A binder for this site on the PepSY domain-containing protein from Novosphingobium faces a mixed chemical problem. Nonpolar side chains lie exposed on a sheet, among charged residues and backbone groups that would otherwise bond to water.

Target: MVLALSVGGTAALPARAEAQNGEQGQVRKERRAGNILSSRQIEKIVLPRMSGMQYIGPEYDPAAMAYRLKFIENGKVYYVDVDARTGRIIGQSH

Starting minibinder, 66 residues: MSEEFEFSKEEQKALIEAQKQFNKAVDSKDEEALERTKEKYEPLFSSPEKREFFKELYEQYLLLIP

Structure prediction before any mutation:
């Protein structure tokens, strides 16, 4: 029925590697344009405010333009969401 | 409730130490060092879910290498 031989979406499948490259390119482009702060700048702003918890790494969500910084305390993971443009904390798990 | 997301003291130490090594690898743009760090610490985690969480941390650091 459907001439969804556009299933040829299959033909675009090397796109997984391109999508990953696209994410890195988007982060670099946004950083160069001044759209977002680097993870290092975000860490420098936020980590001093997080007394007592041990930092274990960042995550970046390009759709939200937000970093999620992950911490561990007493065996449990917590996270803090941070506006990538301003470094302002916009949410936290606890 | 997922018990696999509560880390032991040894696992918590591994996460903290791996973070420092991941950080150095990103700063050096050293993808091989990043992968070696993942391989070094991944076996210390006691469940597949903990190993997957750790792998996701590694993948996020990998995305940060220019």
């Amino acid at each position: 029925m459907v001439l969804a031989l556009s299933v040829g979406g299959t033909a675009a499948l090397p796109a997984r590697a391109e999508a990953q490259n696209g994410e890195q390119g988007q982060v670099r482009k946004e950083r160069r344009a001044g759209n977002i702060l680097s993870s290092r700048q975000i860490e420098k702003i936020v980590l001093p405010r997080m007394s007592g918890m041990q930092y274990i790494g960042p995550e970046y969500d390009p759709a939200a333009m937000a970093y999620r910084l992950k911490f561990i305390e007493n065996g449990k993971v917590y996270y803090v969401d941070v506006d990538a443009r301003t470094g302002r904390i916009i949410g936290q798990s606890h | 409730m997922s018990e696999e997301f509560e880390f032991s003291k040894e696992e918590q130490k591994a996460l903290i130490e791996a973070q420092k090594q991941f950080n150095k690898a990103v700063d050096s743009k050293d993808e091989e060092a990043l992968e070696r760090t993942k391989e070094k610490y991944e076996p210390l985690f006691s469940s597949p879910e903990k190993r997957e969480f750790f792998k996701e941390l590694y993948e996020q650091y990998l995305l940060l290498i220019p």

All structures and binding effects here are computed, not measured. Every swap is made in the binder, on the best design so far, called the baseline. Target residues are always labelled as such.

## Design 1: Q12M

Q12, in helix 1, rests against target I72 and hydrogen-bonds to the backbone of target G75. If the binder undergoes Q12M, the complex is predicted to form less readily. Methionine lies along target I72 through G75, while I16 leaves target I72. The wider contact probably cannot repay the lost hydrogen bond.

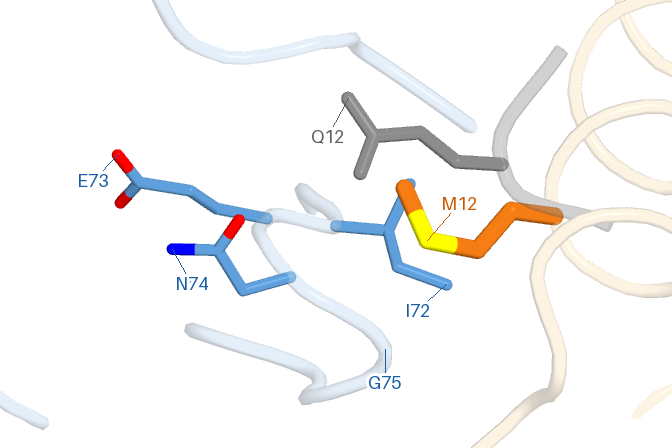
Q12M beside target I72 through G75, with the old side chain gray, the new one orange and target residues blue. These views use one predicted model apiece and draw its polar contacts as dashes; only those that persist from model to model count as bonds in the text.

## Design 2: F5L/E6H

In the N-terminal loop, F5 grazes target G75 and E6 leans on target K76. Should F5L/E6H be made, recognition is expected to improve, and both swaps enter the baseline. Each new residue only brushes target G75 and K76, so the contacts neither explain the gain nor assign it to either swap.

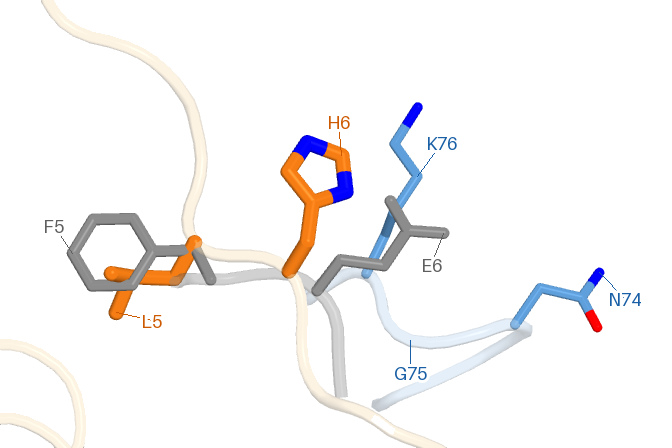
F5L/E6H near target N74, G75 and K76.

## Design 3: L64Q

L64, in helix 3, sits against target S39. In the L64Q variant, predicted recognition improves over the baseline, and the swap is kept. Glutamine hydrogen-bonds to that serine, suggesting that a polar partner suits this spot better than a hydrocarbon.

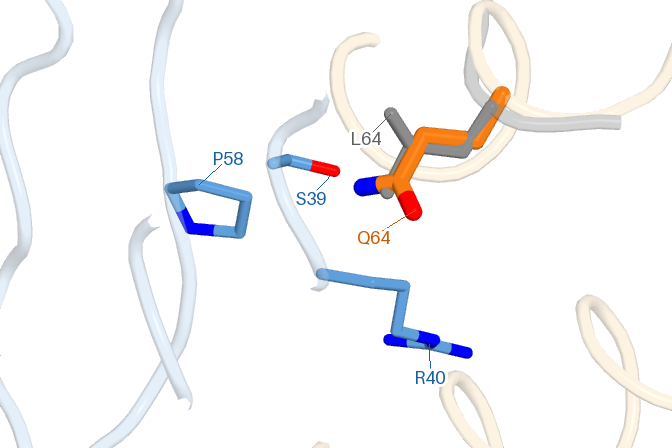
L64Q with target S39, R40 and P58.

## Design 4: Q12T/I16V/Q19R

Q12 now bonds to the backbone of target N74 and G75. Further along helix 1, I16 meets target Q54 and I72, and Q19 covers target Y55 and I56. With Q12T/I16V/Q19R, the modelled complex forms less readily. Arginine keeps the same partners, but valine loses target I72 and threonine loses the backbone bonds. Shorter reach may be the cause, though no swap is isolated.

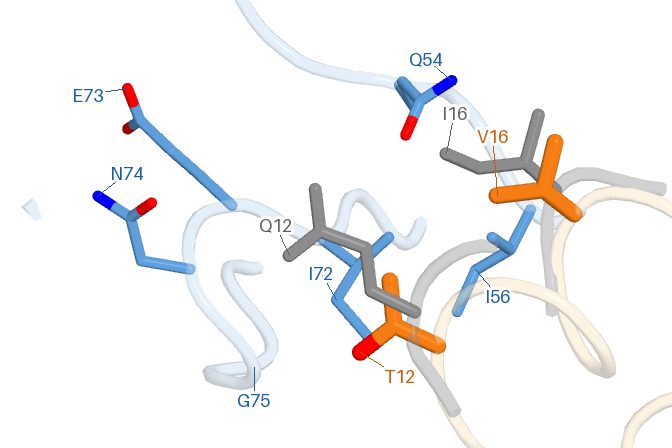
Q12T/I16V facing target Q54, I56 and I72 through G75.

## Design 5: Q60A

Q60, in helix 3, contacts target P58 and E59 and hydrogen-bonds to the backbone of target Y60. Should Q60A be made, recognition is predicted to deteriorate sharply. Alanine retains only target P58, helix 1 sheds contacts, and binder E56 approaches the like-charged target E59. The glutamine's bond probably helps position the whole binder.

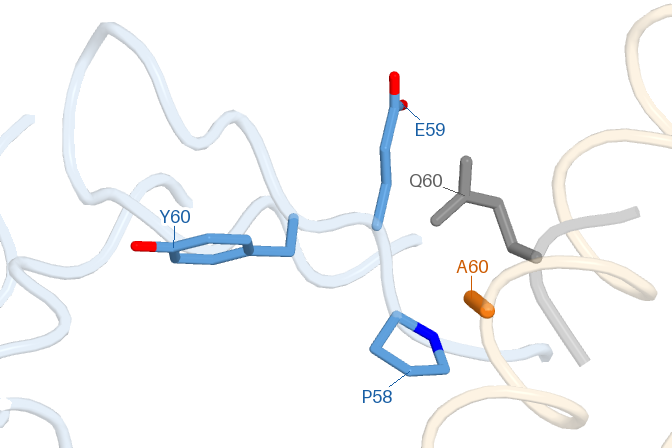
Q60A beside target P58, E59 and Y60.

## Design 6: H6R

In the current baseline, H6 touches target G75 and bonds to the backbone of target N74. In the H6R variant, computed recognition is about equal, so histidine stays. Arginine reproduces both interactions, which suggests that either hydrogen-bond donor serves.

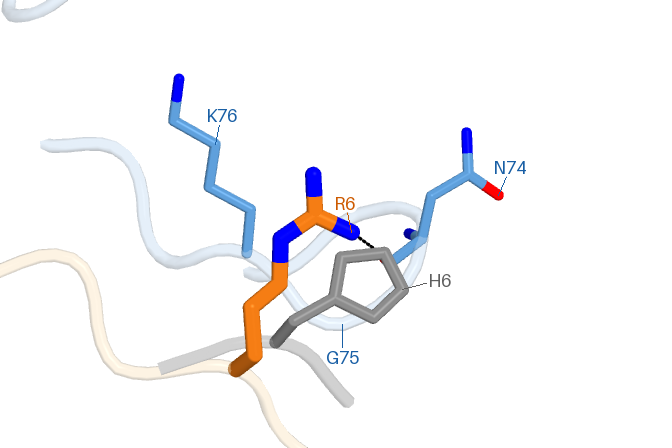
H6R next to target N74, G75 and K76.

## Design 7: P66Q

The C-terminal P66 has no lasting contact with the target. If the binder undergoes P66Q, the complex is expected to form about as readily, and proline remains. Q66 gains a backbone hydrogen bond with target R28, perhaps worth little at a mobile chain end.

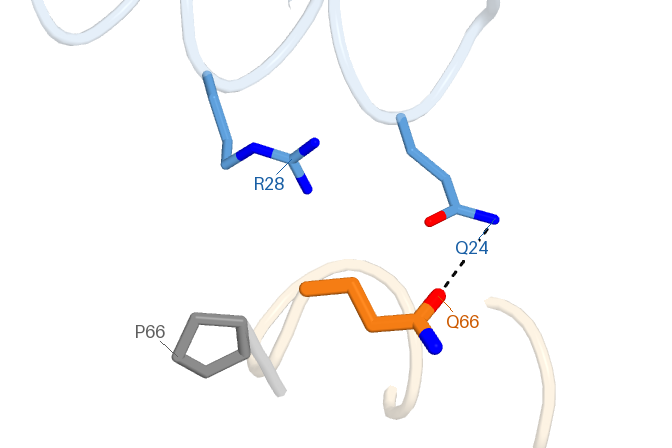
P66Q near target Q24 and R28.

## Design 8: N23E/E56Q

N23, in helix 1, hydrogen-bonds with target R40, while E56 in helix 3 has no regular partner. Should N23E/E56Q be made, predicted recognition continues essentially unaltered, and neither swap is adopted. E23 rests on target R40 without those bonds and nears the acidic target E43, while Q56 stays unengaged. Attraction to the arginine may offset these costs.

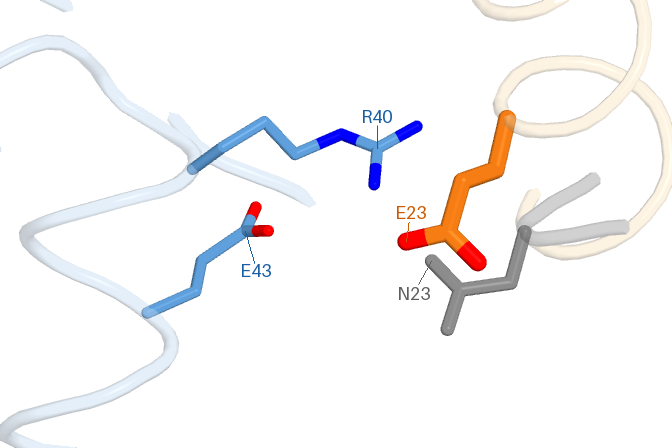
N23E with target R40 and E43.

## Design 9: N23S

N23, the partner of target R40, now changes alone. In the N23S variant, modelled recognition roughly matches the baseline, which stands. Serine preserves the hydrogen bonding, and binder E4 gains a salt bridge to target K76. Position 23 appears to accept varied polar side chains.

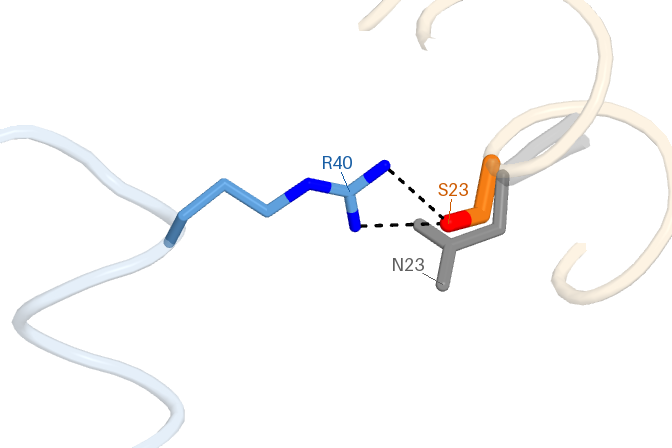
N23S beside target R40.

## Design 10: I16R/F53Q/L57M

I16 contacts target Q54 and I72. From helix 3, F53 spans target I56, K70 and V77, and L57 touches target I56. If the binder undergoes I16R/F53Q/L57M, the complex is predicted to form far less readily. No reliable binding arrangement emerges, so the new contacts are unknown. Polar residues at 16 and 53 plausibly disrupt the nonpolar contact surface, but the swaps cannot be separated.

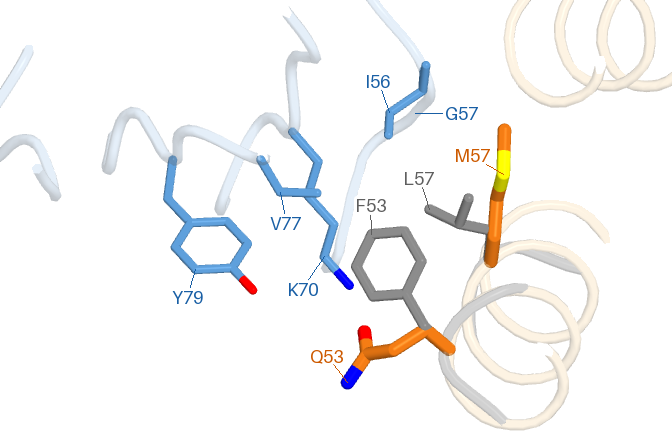
F53Q/L57M laid onto the baseline pose, with target I56, K70 and V77.

## Design 11: Q12M/Q19L

Q12 bonds to the backbone of target N74 and G75, and Q19 lies over target Y55 and I56. Should Q12M/Q19L be made, recognition is expected to deteriorate greatly. Methionine keeps only target I72, and leucine only target I56. The binder shifts, with H6 losing its packing against target G75, and F7 against target G75 and V77. Together, the glutamines seem to hold helix 1 in register.

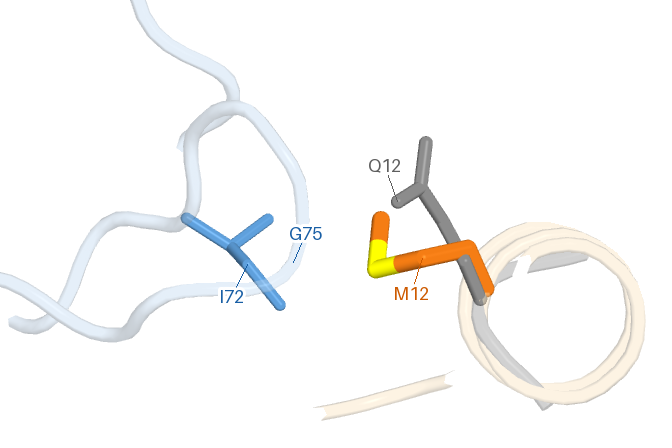
Q12M near target I72 and G75, with the old binder laid onto the new pose.

## Design 12: E4I/Q12M

Loop residue E4 skims target K76, while Q12 engages target I72 and the nearby loop backbone. In the E4I/Q12M variant, predicted recognition is much poorer than in the baseline. I4 finds no stable partner, methionine again trades hydrogen bonding for packing, and I16 leaves target I72. A new backbone bond between L63 and target R31 apparently cannot compensate. What E4I contributes is unclear.

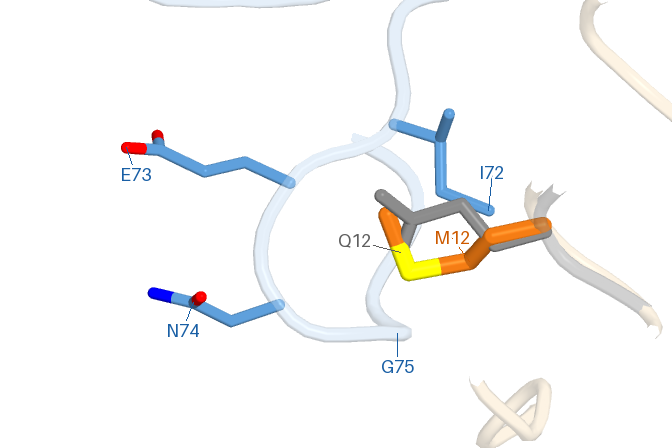
Q12M along target I72 through G75, with the old binder laid onto the new pose.

## Design 13: Q19L/E56N

Q19 contacts target Y55 and I56, whereas E56 has no steady partner. If the binder undergoes Q19L/E56N, the modelled complex forms far less readily. Leucine loses target Y55, N56 stays free, and Q12, I16 and N23 all lose interactions. This loosening along helix 1 points to Q19L, although it is never tested alone.

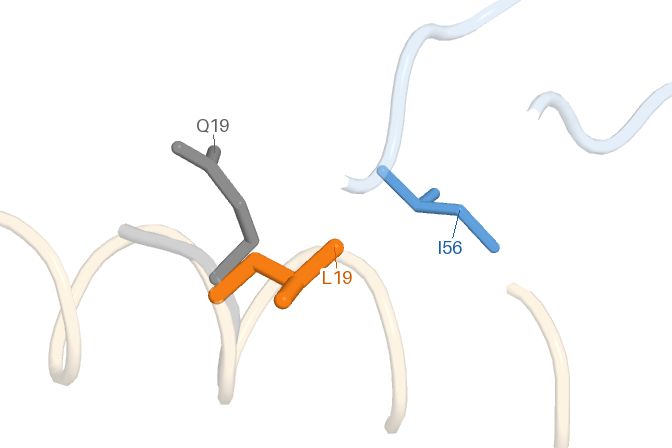
Q19L beside target I56, with the old binder laid onto the new pose.

## Design 14: F7V

Loop residue F7 nestles against target I72, G75 and V77 and pairs backbone to backbone with that glycine. Should F7V be made, computed recognition deteriorates. Valine keeps its hold on target G75 but misses target I72 and V77. Although L5 picks up target V77, it probably cannot replace the ring's broad coverage.

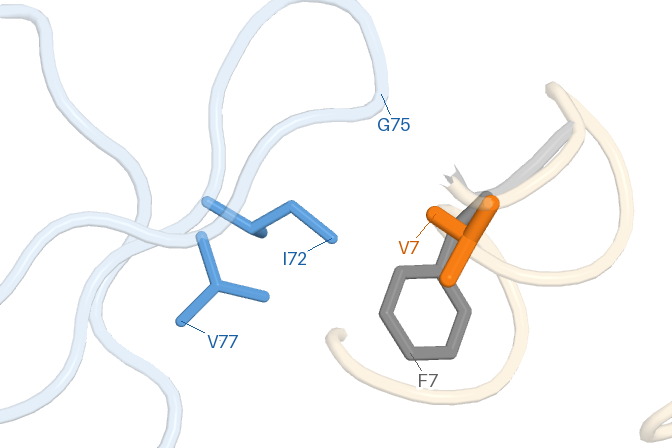
F7V facing target I72, G75 and V77.

## Design 15: F7Q/I16M

F7 and I16 share target I72, with F7 also covering target G75 and V77, and I16 reaching target Q54. In the F7Q/I16M variant, predicted recognition is far poorer than in the baseline. The binder cannot be placed with confidence. Given F7V, losing the ring is a likely cause, though I16M may contribute.

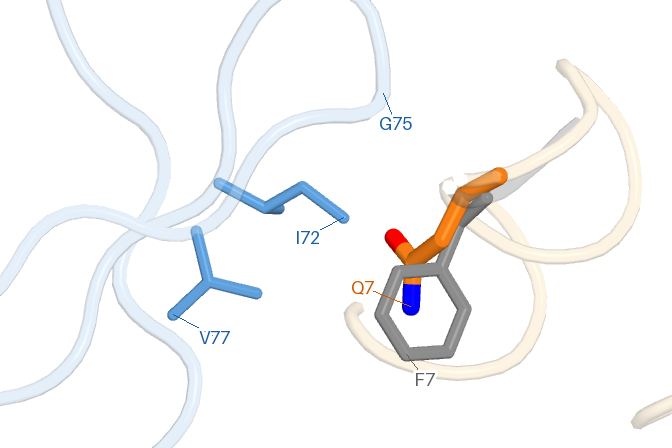
F7Q laid onto the baseline pose, with target I72, G75 and V77.

## Design 16: I16V/L57R/L63K

I16 meets target Q54 and I72, L57 touches target I56, and L63 in helix 3 has no consistent contact. If the binder undergoes I16V/L57R/L63K, the complex is predicted to form more readily, and all three swaps are kept. R57 forms a salt bridge with target E59 and bonds to the backbone of target P58, despite the nearby positive target K70. V16 keeps only target Q54, K63 stays unengaged, Q12 releases target N74, and Q60 leaves target P58. Arginine's polar contacts are the likeliest benefit, but no variant isolates them.

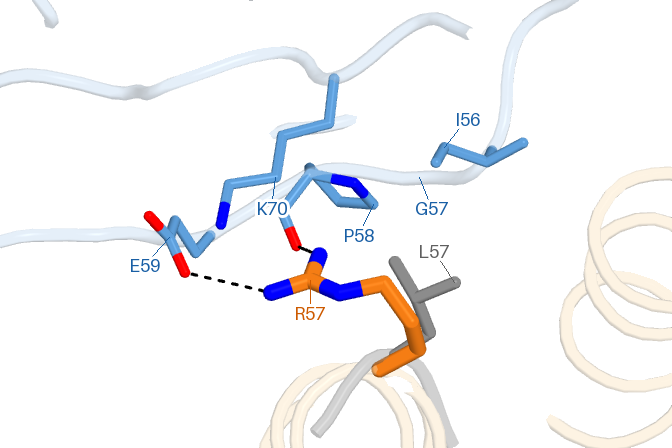
L57R among target I56, P58, E59 and K70.

## What the predictions favor

The best design carries F5L/E6H/I16V/L57R/L63K/L64Q. It is predicted to bind far better than the start, with a confidently modelled interface.

Final sequence: MSEELHFSKEEQKALVEAQKQFNKAVDSKDEEALERTKEKYEPLFSSPEKREFFKERYEQYLKQIP

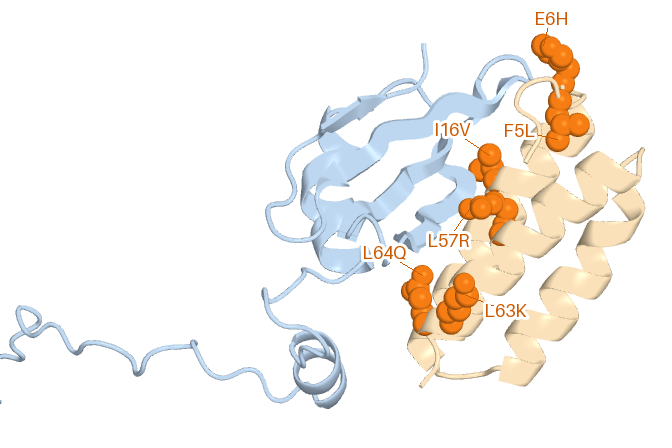
The final complex, with the target pale blue, the binder pale orange and side chains that differ from the start as orange spheres.

The predictions favor a nonpolar center with well-placed polar groups around it. Aromatic F7 and F53, helped by L15, cover target I56, I72 and V77, while Y61 lies over target G57 and P58. Glutamine is favored at 12 and 60, where it reaches the backbone of target G75 and Y60 respectively, and at 19, against target Y55 and I56.

At the rim, the preferred design pairs R57 with target E59, and N23 and D27 with target R40. Glutamine is favored over leucine at 64, although its bond to target S39 is not among the final contacts. Positions 6, 23 and 66 tolerate the polar alternatives tried, and valine can be accommodated at 16.

The predictions argue against replacing the aromatic rings with small or polar side chains, and against exchanging the interface glutamines for nonpolar ones, even when the replacement touches more of the target.